Student: How does a small helical binder grip a site made mostly of loops, where greasy methionines and prolines lie among charged side chains and exposed backbone? The target is streptothricin hydrolase from Alphaproteobacteria, and the minibinder has 67 residues.

Target sequence: MTRSALLLIDIQNDYFPSIENSRMPLPDMDEAAARAARLLSTARSNGTTVIHVKHVMTSDAAPFFRPGTPGADLHDSVKPSISETVIEKTRPNSFVGTDLEDCLRREQIERVIMCGAMSQMCVDATVRAAVDLGFAVMVAHDACAAANVEHNGVSVPSHMVHASIMAPLAASYANVLLASECLAEAQN

Starting binder: DTDGEFDFELAFAHQMFVVASPENTPENREALRELAVWLEDIARHTTGHRRRRARRILRRARAVLAQ

In silico complex, binder last:
Amino acid sequence: MTRSALLLIDIQNDYFPSIENSRMPLPDMDEAAARAARLLSTARSNGTTVIHVKHVMTSDAAPFFRPGTPGADLHDSVKPSISETVIEKTRPNSFVGTDLEDCLRREQIERVIMCGAMSQMCVDATVRAAVDLGFAVMVAHDACAAANVEHNGVSVPSHMVHASIMAPLAASYANVLLASECLAEAQN
Amino acid sequence: DTDGEFDFELAFAHQMFVVASPENTPENREALRELAVWLEDIARHTTGHRRRRARRILRRARAVLAQ
């Protein structure tokens, strides 16, 4: 049986359009989080290792994910249980400056199932890093949300950003699946 | 002055502007106001490339808020 961990990346209040005063709402975040919550419920029922990643800014004046504010808190739909690890990070790659690799190695994790935000930033960076470190990776793509982006005057809406990140991940890095498929396969 | 080093917080400031600028909702306007305050502080306390980038994003945020 492959030892798997569920990694929930940056499912934090400032990303939620449905939360009043969220600072960086992502168009699909509420739907993605609902699917992440189903993954979490299944992982808990199966005894699958659960790790939460929380992005925190280094400045007390930061306009979002400000330390100690509700905006930086993990969303209630994925509220960690007392036995589940929560890792705080300050960089997009969840492995940089954190204990994440040590946590995974100590549990002898072979496969990481990933969901969360943002598809084009912390998810993308963390997926590629985990694969380079030798982990097998599944991405629950419908449990991930992207932002609208702009580069050099070109605006790209979030759903196109999301697809353009998931496509290369699926082509060369990870198994990109629906959330409903990820933990059913892990039990086998 | 750290002109050769990547500034992740200013990169996130640009991203926040991109997310909050297209639609004139009360939530987006509040986010842009908070962003502007933060960028004013950065511009006040830095020099060189960091100050110029902070001021560029700040001008864009102010332009949207003036609408």

Tutor: It has to cover nonpolar surface while leaving polar groups with partners, whether protein or water. Everything I say about structures and binding is computed, and none of it is measured.

Student: Is R60Y, in the binder's third helix, an upgrade over the starting design?

Tutor: No, it's predicted to be a sideways move. Arginine forms a salt bridge with target E150, whereas tyrosine finds no lasting partner, so the bridge seems to contribute little. The start remains the incumbent.

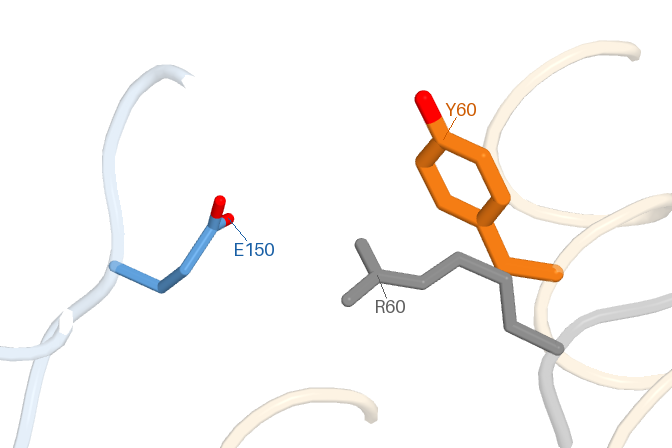
R60Y beside target E150, with the old side chain gray, the new one orange and target residues blue. Throughout, dashed lines are the polar contacts of just the one model drawn; a bond that most other predictions lack is treated as absent in the text.

Student: Would W38M, in the second helix, be preferred for engaging the target?

Tutor: No, the incumbent is expected to bind better. Tryptophan lies against target A61, A62 and P63, while the methionine candidate cannot be placed reliably. A flexible chain may be a poor substitute for a broad ring on this loop.

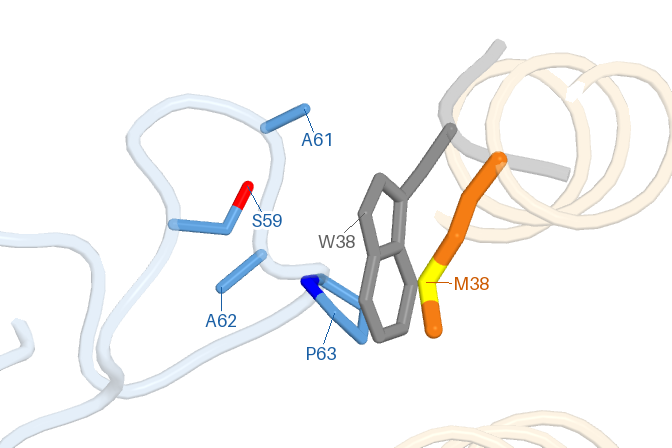
W38M with target S59, A61, A62 and P63.

Student: Is R60M going to bind the target worse?

Tutor: No, about equally in the prediction, so R60 stays. This candidate's placement is uncertain, so I can't say what replaces the bridge to target E150.

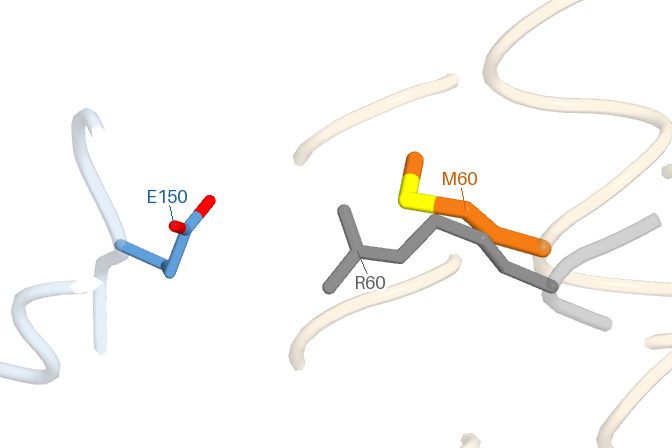
R60M beside target E150.

Student: Are M16Q, E27H and W38F together an upgrade?

Tutor: No, they compute as a sideways move. In the first helix, M16 touches target R23 and P63; glutamine hydrogen-bonds to their backbones and touches M24 and P63. In the second, E27 only grazes target N21, whereas histidine hydrogen-bonds to S22, and F38 covers the same loop residues as tryptophan. Binder E9, however, loses its hydrogen bonds to target T58. Gains and losses may cancel, and the incumbent stays.

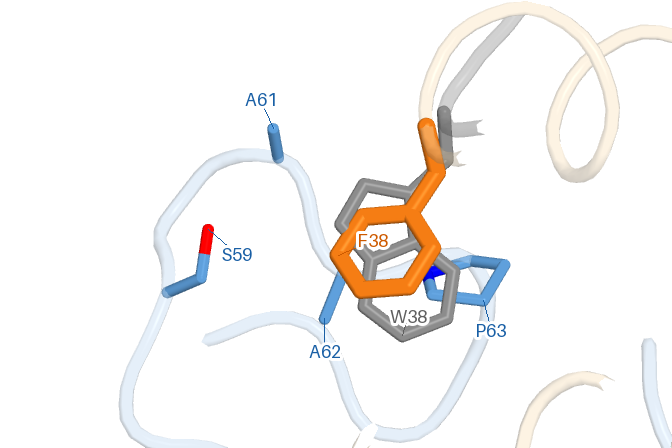
W38F with target S59, A61, A62 and P63.

Student: Would M16D be preferred over the incumbent?

Tutor: No, predicted binding favors the incumbent. Methionine rests on target R23 and P63, and the aspartate candidate has no dependable pose. Since glutamine is tolerated there, albeit alongside other edits, the trouble may be charge or short reach more than polarity.

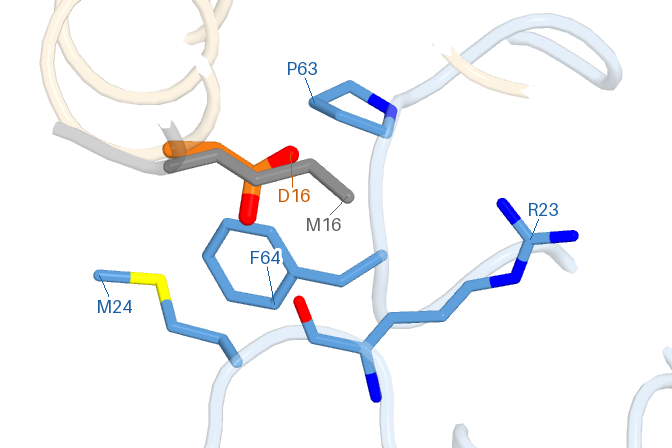
M16D with target R23, M24, P63 and F64.

Student: Is H14R, in the first helix, going to bind worse?

Tutor: No, about equally, as modelled. Histidine just brushes target E150, and arginine makes a salt bridge with it. Perhaps competition from water makes that pairing worth little. H14 stays.

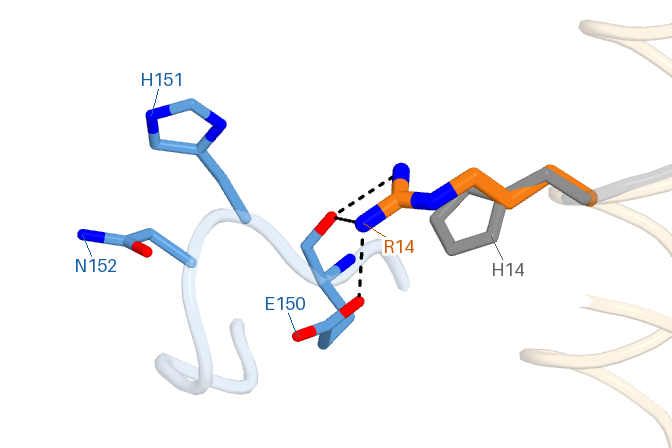
H14R with target E150, H151 and N152.

Student: Is V19T with E30L an upgrade?

Tutor: No, the prediction is a sideways move, and neither is kept. On the first helix, threonine retains valine's contact with target P25 and adds M24. On the second, leucine rests against target R23, which glutamate hardly reaches. More contact brings no evident benefit here.

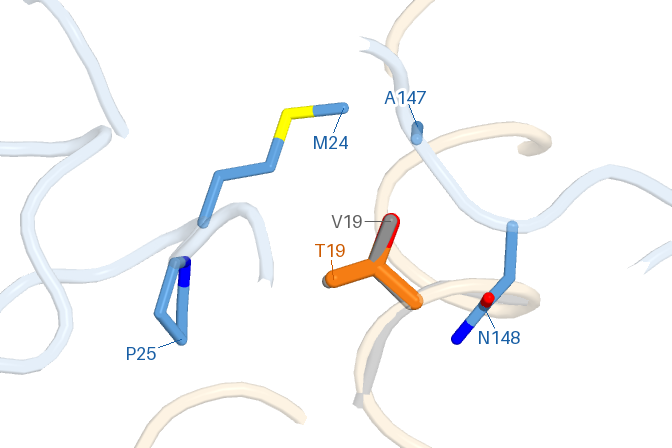
V19T with target M24, P25, A147 and N148.

Student: Would E34D, in the second helix, be preferred?

Tutor: Yes, it's predicted to bind better and becomes the incumbent. Glutamate both leans on target R23 and forms a salt bridge with it; aspartate keeps just the bridge. A shorter chain may give up less freedom on pairing, though the contacts alone don't explain the gain.

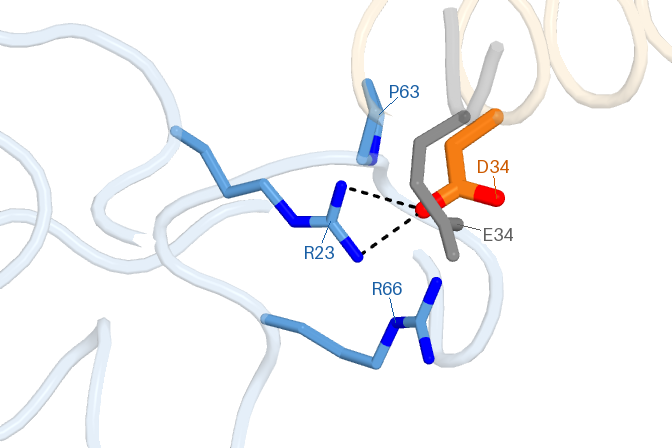
E34D with target R23, P63 and R66.

Student: Is the candidate with E9Y and Q15L, both in the first helix, going to bind worse?

Tutor: Yes, far worse by computation, with no trustworthy pose. In the incumbent, E9 touches target M57 and hydrogen-bonds to T58. Binder Q15 nestles among target M24, M118 and A147 and hydrogen-bonds to the N148 backbone. Leucine's side chain cannot make that bond, and tyrosine may crowd its loop, but the two effects can't be separated.

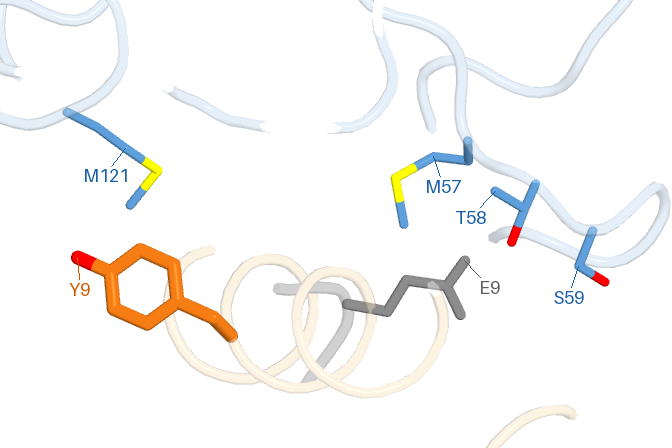
E9Y laid onto the earlier design's pose, with target M57, T58, S59 and M121.

Student: Is A31Q, in the second helix, an upgrade?

Tutor: No, it's a predicted downgrade and is dropped. Alanine scarcely meets target R23, and the glutamine candidate's placement is too uncertain to show why it suffers.

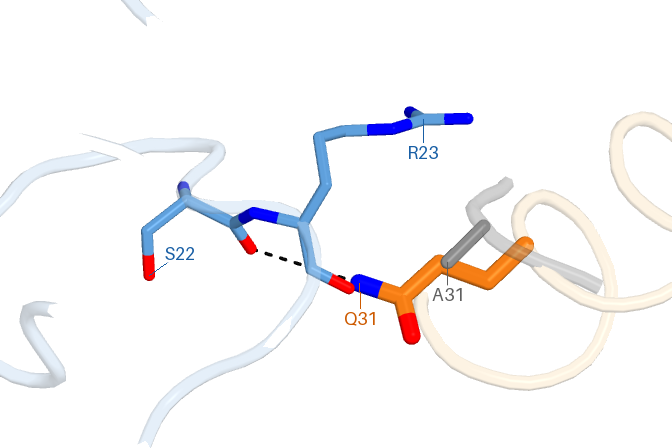
A31Q with target S22 and R23.

Student: Would A31R with W38F be preferred?

Tutor: Yes, the pair is expected to bind better, and both carry forward. Unlike alanine, arginine hydrogen-bonds to the target's S22 backbone and lies along R23 and P25. F38 keeps target A61, A62 and P63 but loses M57, which the incumbent's tryptophan touches, while binder L35 gains contact with P63. Arginine's reach is a plausible cause, though no candidate isolates it.

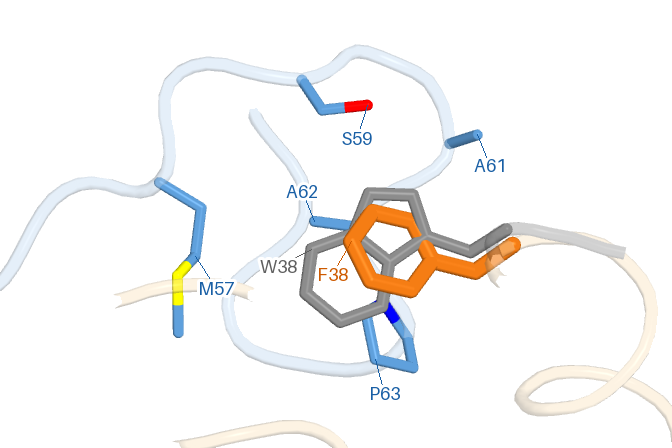
W38F with target M57, S59, A61, A62 and P63.

Student: Is L35I, on that same helix, going to bind worse?

Tutor: Yes, worse in the prediction, so leucine stays. It touches target P63, whereas isoleucine makes no consistent contact. Branching nearer the backbone probably changes the fit despite the equal size.

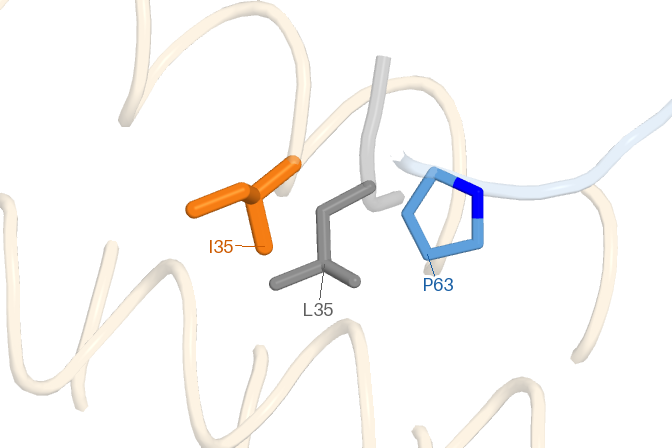
L35I beside target P63.

Student: Is F8T, in the first helix, an upgrade?

Tutor: Yes, it's a computed upgrade and the new incumbent. Threonine sits against target R91 and P92, as phenylalanine does. In addition, the binder's G4 backbone hydrogen-bonds to R91, and binder E5 touches and hydrogen-bonds to target T90, although L35 loses target P63. The smaller side chain may let this end of the helix settle closer.

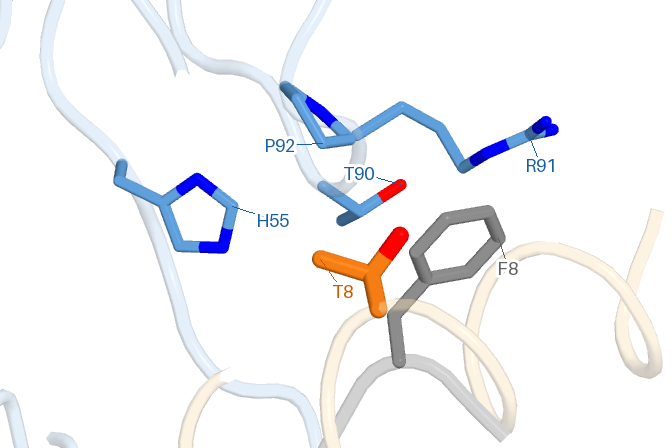
F8T with target H55, T90, R91 and P92.

Student: Would E9M, next door, be preferred?

Tutor: Yes, modelled binding improves, and it is kept. Yet methionine gives up glutamate's hydrogen bonds to target T58 and only skims M57, T58 and S59, while binder V19 loses target P25. The contacts don't explain this result. One possibility is that removing water from glutamate costs more than its bonds repay.

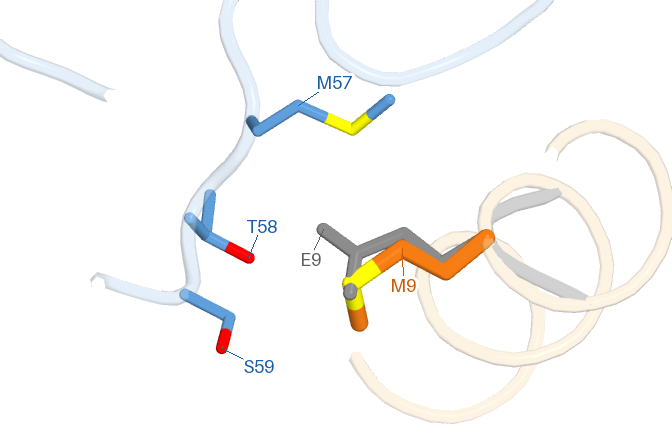
E9M with target M57, T58 and S59.

Student: Is the candidate with D1P, V19I and F38W going to bind worse?

Tutor: No, it's predicted to bind better, and all three carry forward. At the binder's N-terminus, proline trades aspartate's salt bridge with target R91 for contact with T58. I19 reaches target M24 and P25, where valine meets only M24. W38 keeps target A61, A62 and P63, adds M57 and F64, and hydrogen-bonds to S59, which phenylalanine merely touches. Elsewhere, binder T8 gains a hydrogen bond to target R91 and binder D41 meets A61, while binder D34 loses a contact with P63. Fuller coverage of the loops may help, but no single edit can take the credit.

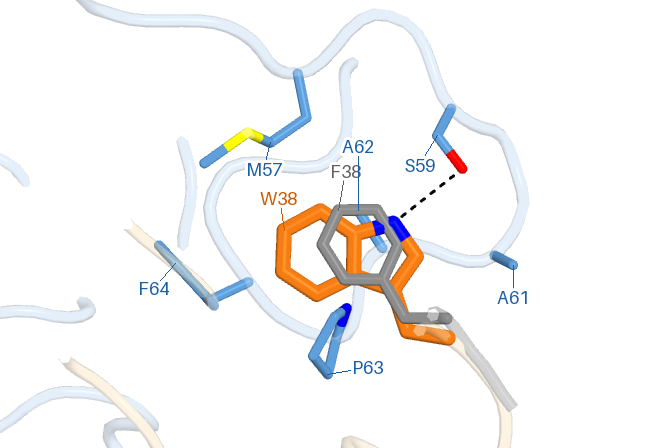
F38W with target M57, S59, A61, A62, P63 and F64.

Student: Which design is best overall?

Tutor: That last candidate, which has a confidently modelled interface and is predicted to bind far better than the start. It carries D1P, F8T, E9M, V19I, A31R and E34D, with W38 restored.

Final binder: PTDGEFDTMLAFAHQMFVIASPENTPENRERLRDLAVWLEDIARHTTGHRRRRARRILRRARAVLAQ

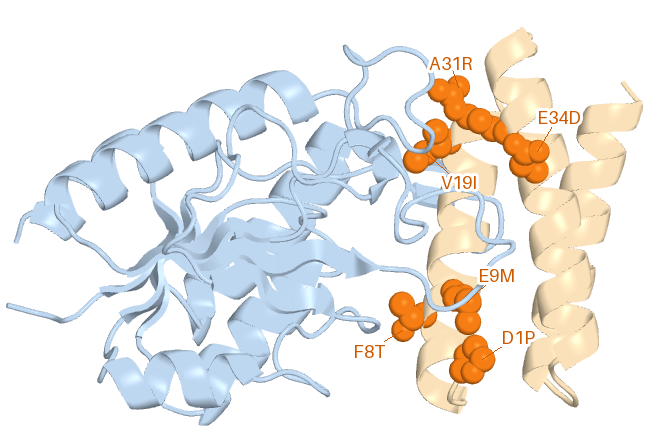
The final complex, with the target pale blue, the binder pale orange and side chains that differ from the start as orange spheres.

Student: So what does this target want from a binder?

Tutor: The predictions favor a nonpolar center edged with hydrogen bonds to loop backbone. On the first helix, F12, which is never varied, sits among target H55, M57, F64, M118 and M121. Binder Q15 bonds to the target's N148 backbone, while M16 and I19 cover the area around target M24. Small threonine is favored over phenylalanine at binder position 8, and neutral methionine over glutamate at 9.

On the second helix, the favored designs have an aromatic ring at 38 for the target's A61 to P63 loop, leucine at 35, aspartate at 34 to pair with target R23, and arginine at 31 reaching the nearby backbone.

The predictions argue against aspartate at binder position 16, glutamine at 31, isoleucine at 35, methionine at 38, and tyrosine at 9 combined with leucine at 15. Adding or removing salt bridges to target E150 appears to matter little.